Designing a minibinder against an acyl carrier protein

The target is an acyl carrier protein from Actinomycetota, or possibly one domain of it: MADQFAPHRYVSSALAFVAPGVDPDDLDTDLGLTTGDLQYLAASISLASGIEISDRDALGLRTVRAIEEYLARHHR

The starting design is a helical minibinder of 89 residues: SEEEAMDKFDEWLAKAKEVFEKAGQPPIAVMTQIFRLITEARKKKVSVDEVIAQGRKIFQENSGLSEEAINEILAAMRAKVEALFALDQ

Backbone model:
Amino acid sequence: MADQFAPHRYVSSALAFVAPGVDPDDLDTDLGLTTGDLQYLAASISLASGIEISDRDALGLRTVRAIEEYLARHHR
Amino acid sequence: SEEEAMDKFDEWLAKAKEVFEKAGQPPIAVMTQIFRLITEARKKKVSVDEVIAQGRKIFQENSGLSEEAINEILAAMRAKVEALFALDQ
Repeated sequence: MADQFAPHRYVSSALAFVAPGVDPDDLDTDLGLTTGDLQYLAASISLASGIEISDRDALGLRTVRAIEEYLARHHR
Repeated sequence: SEEEAMDKFDEWLAKAKEVFEKAGQPPIAVMTQIFRLITEARKKKVSVDEVIAQGRKIFQENSGLSEEAINEILAAMRAKVEALFALDQ
């Protein structure tokens, strides 16, 4: 039985708390978040996933797809 | 398991949201600090009591919440931190 890596769930749950008006299924639209909101989102996802997202990296993760690809790259 | 960890994360966020609706929303920077505190404490195996003490200081110094609201948030935080740390055993 495989433990499935579920990056979309981490992002969806964090977005529901951080930015509840954002559609997590819209993978490619810029999230429209301020620097502070991006760092907040990244901290929430880091707690959920156990995958650390630095404040610097968080500023470049502006779409759901970018975040999920980041998580996939750093998941072992 | 990752699924168990995620279920507990969802429960923590739902409870925090309930508390904030009653007590007032803390600044975003405060909640970012709280998330980082828990993440680092889990990695460094800091005790739950110490996590709660540091969280209390963060809320007291930065949030504008009453002591009653802070106690309510920290009680919910303690329960979830304990559950998360138990998964690391």

The site is largely helical. One stretch of the target presents R9, Y10, S13 and F17, and another presents Y40, A43, S44, L47 and A48, with the acidic E52 and D55 further along. The binder's first helix lies against the first stretch, where its M6 touches Y10 and its D7 and D10 pair with R9. Its second helix sets F35 among the target's F17, Y40, A43, S44 and L47, while its R36 and K43 reach the two acids.

All the structures and outcomes we will look at come from computation, and none has been measured. Each mutant is made from the best design so far and compared with it, and the position given for an edit is always the binder's.

1. We begin in the second helix, with R to T at position 36 and I to L at position 38. This mutant is predicted to bind far worse. Beforehand, the binder's R36 forms a salt bridge with the target's D55, and its I38 rests on the target's L47. The mutant cannot be placed reliably on the target, so we have no new contacts to read. Threonine is short and uncharged, which makes loss of the bridge a plausible cause, though the reshaped side chain at 38 may also matter.

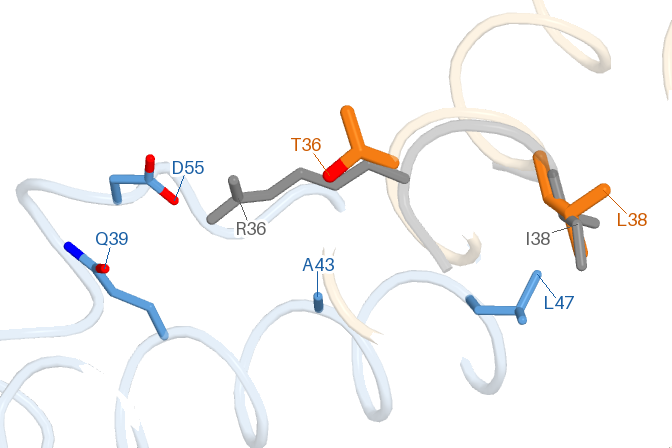
R to T at 36 and I to L at 38, laid onto the earlier design's pose near the target's A43, L47 and D55, with old side chains gray, new ones orange and target residues blue. Throughout, dashed lines are the polar contacts of just the one model drawn; only those that persist from model to model count as bonds in the text.

2. Next come E to D at position 2 and R to I at position 36. Together they are predicted to be damaging, and again the binding arrangement is uncertain. The binder's E2 donates no charge to a salt bridge but does hydrogen-bond to the target's Y10, and aspartate, one carbon shorter, may not reach. Isoleucine, like threonine, has no positive charge to offer the target's D55.

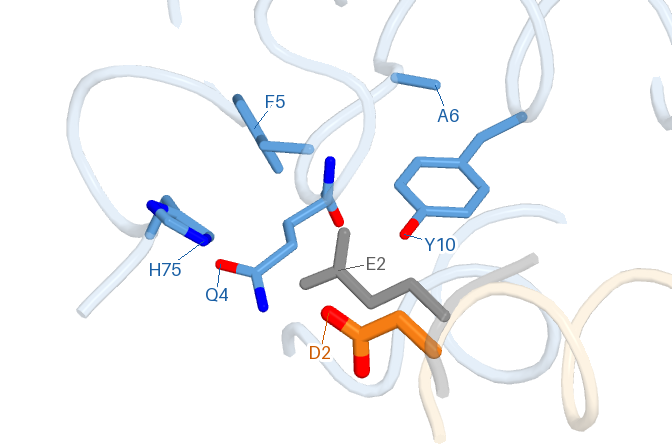
E to D at position 2, with the target's Q4, A6 and Y10.

3. With I to L at position 28 and F to I at position 35, the prediction is for worse binding. The binder's I28 lies on the target's Y40, and its F35 spans the patch from the target's F17 to L47. No trustworthy model of the new complex emerges. Both replacements are hydrophobic, so shape may be the issue: isoleucine branches right beside the backbone and could sit awkwardly at 35. We cannot separate that from the edit at 28.

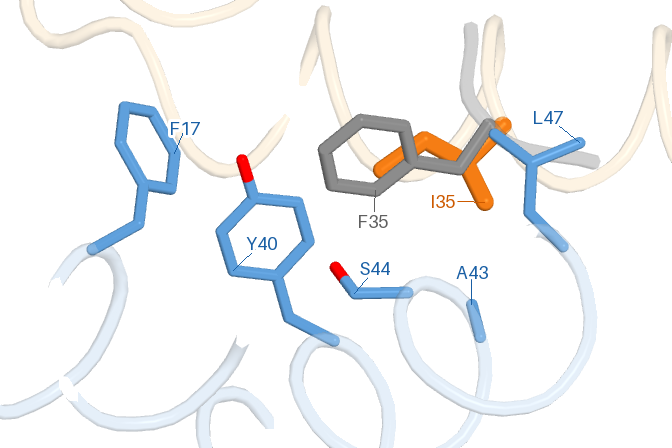
F to I at position 35, among the target's F17, Y40, A43, S44 and L47.

4. Now take F to M at position 20 and T to S at position 32, a pair predicted to be very damaging. The binder's F20 leans on the target's F17, while its T32 only grazes the target's Y40 and A43. Losing an aromatic ring and a methyl group could loosen the fit, but with no dependable placement for the mutant, that is a guess.

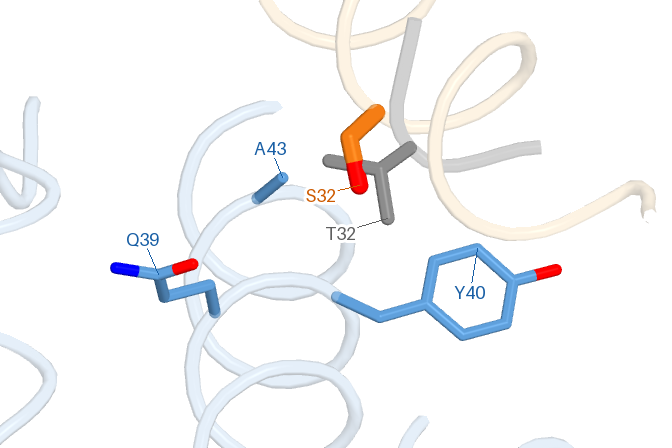
T to S at position 32, beside the target's Q39, Y40 and A43.

5. This mutant carries A to I at position 16 and K to E at position 17, and it is predicted to bind worse. The binder's A16 sits against the target's F17, and its K17 brushes the target's A16 and F17. The mutant's position on the target is unresolved. Isoleucine may crowd the ring, or a negative charge may suit this spot poorly.

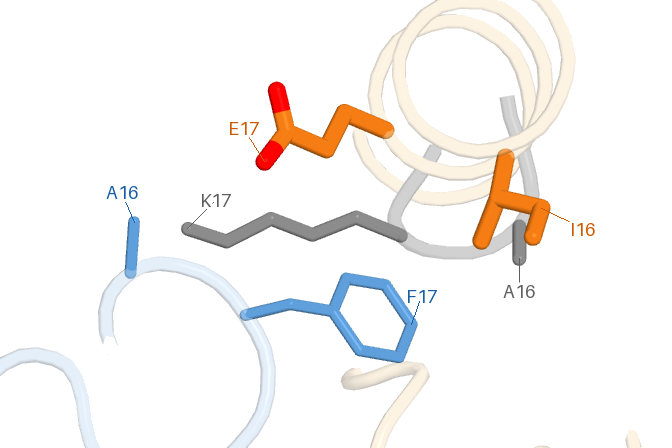
A to I at 16 and K to E at 17, next to the target's A16 and F17.

6. Here we have F to L at position 9 and K to H at position 80. The combination is predicted to be highly advantageous. The binder's F9 touches the target's S13, S44, L47 and A48, whereas L9 keeps only A48. In the fourth helix, K80 has no lasting contact, and H80 just reaches the target's L47. Elsewhere, the binder's E2 loses its hydrogen bond to the target's Y10, but its K17, P27 and I28 all close in on the target's F17. Perhaps the smaller side chain at 9 lets the helices settle around that ring, although neither edit is tested alone. We carry both forward.

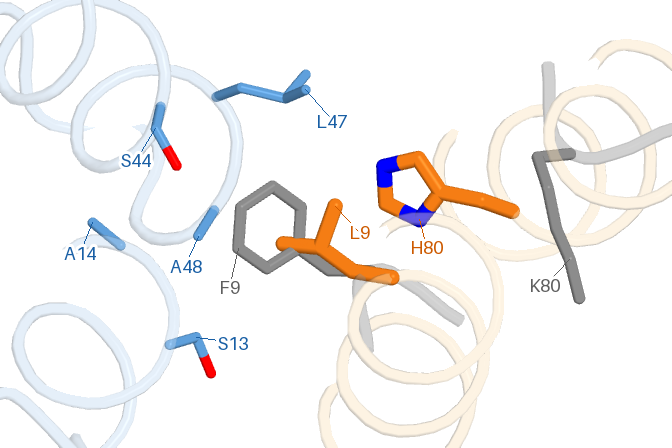
F to L at 9 and K to H at 80, with the target's S13, S44, L47 and A48.

7. For S to T at position 1 with L to M at position 84, much worse binding is predicted. The binder's S1 has no consistent partner, and its L84 lightly touches the target's L47. The mutant yields no reliable complex, and such faint starting contacts do not explain so large an effect.

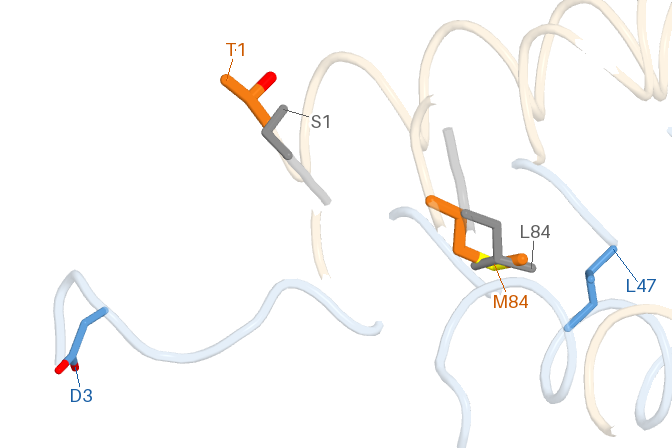
S to T at 1 and L to M at 84, with the target's D3 and L47.

8. A single edit follows, F to L at position 35, and it is predicted to be advantageous. Leucine meets the same target residues as phenylalanine does in the best design so far: Y40, A43, S44 and L47. The binder's H80 also comes to rest properly on the target's L47. The patch therefore does not seem to need a ring, and a more compact side chain may allow a closer approach. Unlike the isoleucine in mutant 3, leucine branches away from the backbone. This time we can credit the edit itself, and we keep it.

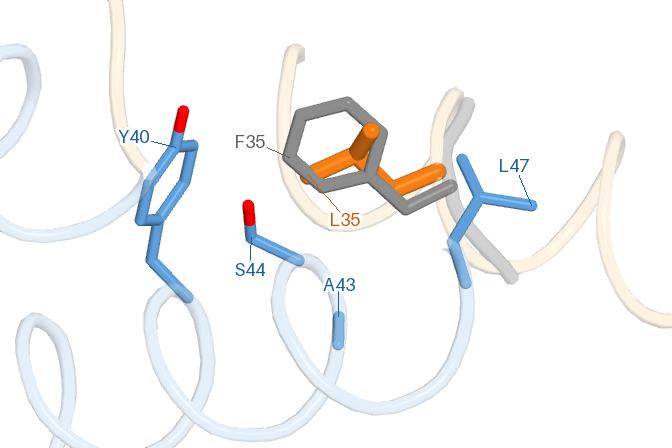
F to L at position 35, against the target's Y40, A43, S44 and L47.

9. Back in the first helix, we have D to E at position 7 and D to S at position 10. These edits are predicted to be severely damaging. Both binder aspartates form salt bridges with the target's R9, and D10 also hydrogen-bonds to the target's S13. Afterwards, E7 has no stable partner, and S10 touches the target's F17 instead. The binder's E3 picks up R9 and its A14 reaches F17, but its K17 and P27 leave that ring and its M6 leaves the target's A48. It appears that an acid elsewhere on the helix cannot replace the original polar arrangement.

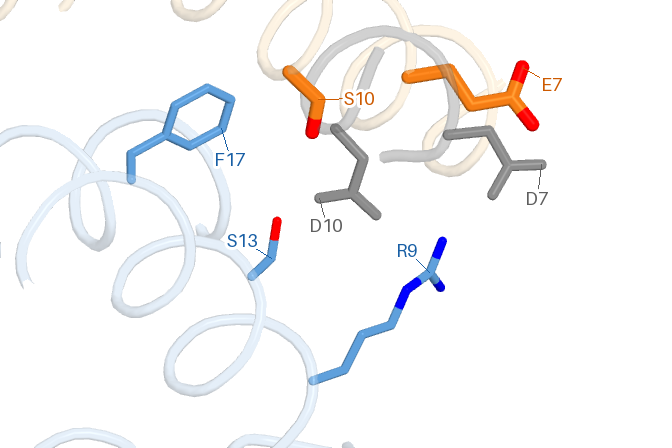
D to E at 7 and D to S at 10, near the target's R9, S13 and F17.

10. The next mutant combines L to A at position 13 with I to V at position 28, and it is predicted to bind better. The binder's A13 still lies against the target's F17, as L13 does. Its I28 presses on the target's F17, V18 and Y40, while V28 only skims F17, G36, D37 and Y40. The binder's L9 and H80 ease away from the target's A48 and L47, respectively, and its K17 gains a hydrogen bond to the backbone of the target's F17. Trimming bulk around the ring may make room for that bond. The two edits go forward together, without our knowing which matters more.

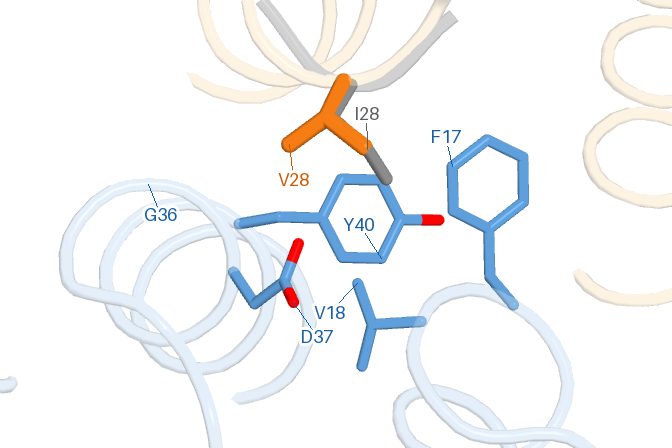
I to V at position 28, with the target's F17, V18, G36, D37 and Y40.

11. Consider E to F at position 2 with L to V at position 9. The predicted result is far worse binding. The binder's E2 now sits near the target's D3, a like charge, and phenylalanine removes that pairing while touching the target's Q4, A6 and Y10. Meanwhile, L9 lightly contacts the target's S13, S44 and A48, and V9 retains only a trace of S13. The backbone hydrogen bond from the binder's K17 disappears. Valine may be too short here, or the new ring may pull the helix out of place.

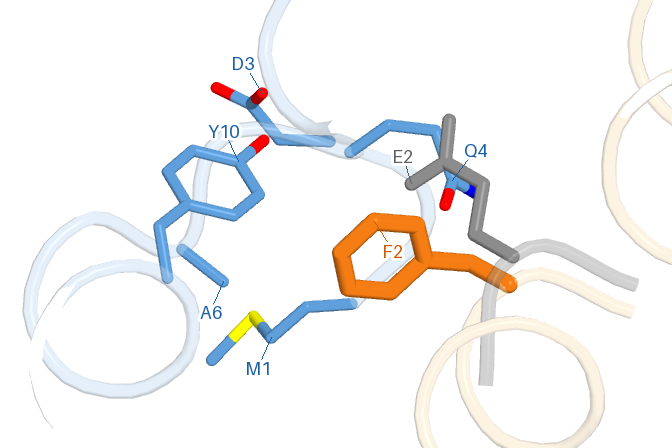
E to F at position 2, near the target's D3, Q4, A6 and Y10.

12. T to F at position 32 and L to H at position 35 are together predicted to do heavy damage. The binder shifts on the target. Its T32 lies on the target's Q39 and Y40, but F32 reaches Y40, A43 and L47, moving into the area where L35 sits. H35 gives up the target's Y40 and A43, keeps S44 and meets F17. The binder's K17 loses both its packing and its hydrogen bond with that F17, and new contacts along the first helix evidently do not compensate. Both the bulk at 32 and the polar ring at 35 could be responsible.

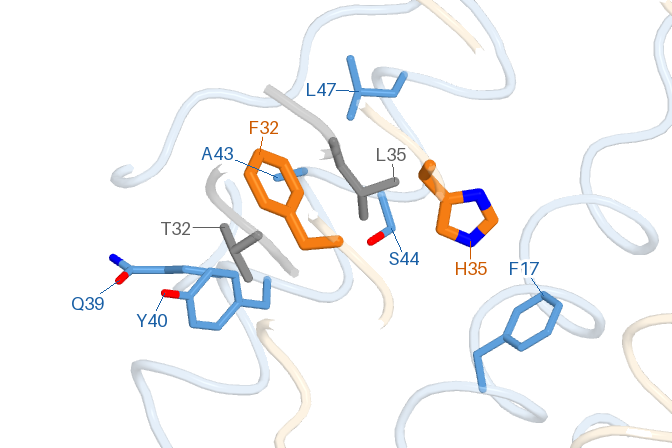
T to F at 32 and L to H at 35, among the target's F17, Y40, A43, S44 and L47.

13. Now M to I at position 6 is paired with L to F at position 35, and this mutant is predicted to bind much worse. The binder's I6 keeps the target's R9 and Y10 but loses A48, which methionine reaches. F35 adds the target's F17 and L47 to leucine's contacts, and the binder's A16 and E2 regain the target's F17 and Y10, respectively. Yet the binder's K17 and P27 come off F17, and the backbone hydrogen bond goes too. In line with mutant 8, the larger side chain may hold the binder away, though the edit at 6 could share the blame.

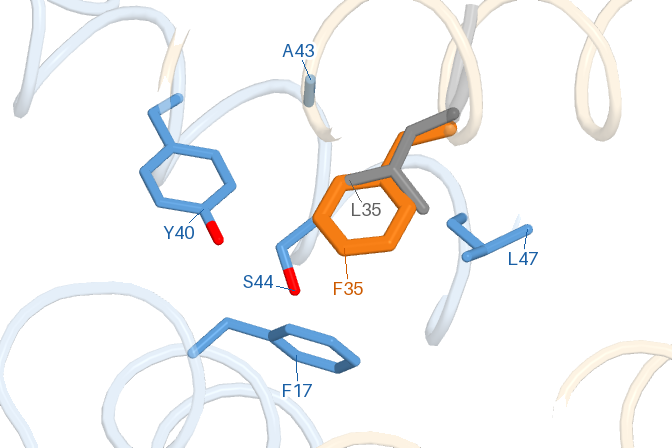
L to F at position 35, with the target's F17, Y40, A43, S44 and L47.

14. On its own, R to K at position 36 is predicted to be tolerated, with essentially no change. Lysine preserves the salt bridge to the target's D55 and also lies against the target's A43. Together with mutants 1 and 2, this suggests that a long, positive side chain is what counts. The best design so far keeps its arginine.

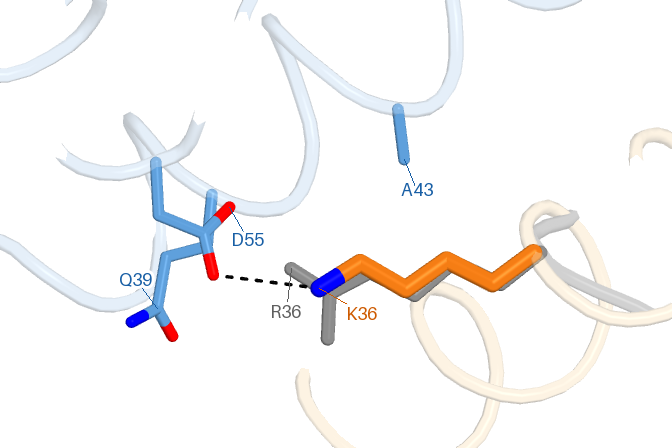
R to K at position 36, with the target's Q39, A43 and D55.

15. We turn to E to F at position 2 with L to Y at position 35, which is predicted to be strongly damaging. This time the binder's F2 leaves the like charge of the target's D3 without finding a regular partner. Y35 keeps the target's Y40 and S44 but trades A43 for L47. The whole binder moves, and its T32 comes off the target's Q39. A ring at 35 again looks like a poor fit, but F2 appears only in mutants that fare badly, so it remains suspect too.

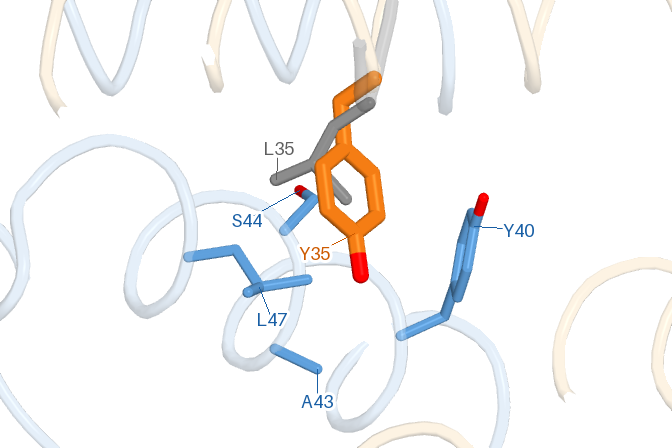
L to Y at position 35, with the old binder laid onto the new pose, beside the target's Y40, A43, S44 and L47.

16. D to E at position 7 and L to Y at position 84 are predicted to be tolerated, leaving binding about the same. The binder's E7 gives up the salt bridge and only grazes the target's R9. Y84 rests on the target's L47, as L84 now does, and adds a hydrogen bond to its backbone, while the binder's L35 and H80 also settle onto L47. Gains and losses may cancel. Since E7 can be accommodated here, the edit at 10 becomes the likelier culprit in mutant 9. Neither of the present edits is kept.

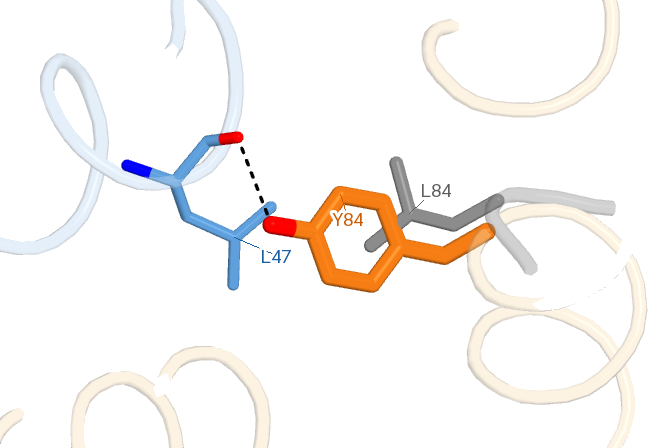
L to Y at position 84, next to the target's L47.

The best design overall is mutant 10, which has a confidently modelled interface and is predicted to bind far better than the start. It carries F to L at position 9, L to A at 13, I to V at 28, F to L at 35 and K to H at 80.

Here is its sequence: SEEEAMDKLDEWAAKAKEVFEKAGQPPVAVMTQILRLITEARKKKVSVDEVIAQGRKIFQENSGLSEEAINEILAAMRAHVEALFALDQ

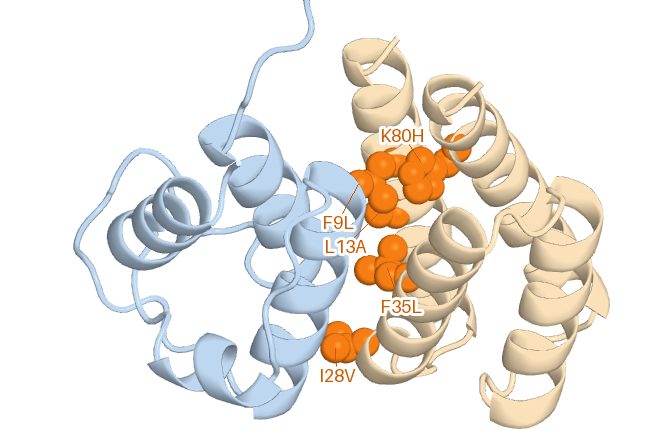
The whole final complex, with the target pale blue, the binder pale orange and the side chains that differ from the start as orange spheres.

So what does this target want from a binder? The predictions favor a close fit made with modest side chains. The clearest case is leucine at binder position 35, against the target's Y40, A43 and S44, with T32 nearby and I38 and L84 covering the target's L47. Around the target's F17, they favor the binder's small A13 and V28 alongside P27 and M31, with K17 bonding to the backbone. At position 9, the favored design has leucine, though that edit is never tested alone.

The predictions also favor keeping the binder's M6 across the target's R9, Y10 and A48, its aspartates at 7 and especially 10 facing R9, and an arginine or lysine at 36 facing D55. They argue against rings at 35 and uncharged residues at 36 and, more tentatively, against bulk at 32, phenylalanine at 2 and valine at 9. Extra contacts from a larger side chain are not enough to improve predicted binding, particularly when the fit around the target's F17 is lost.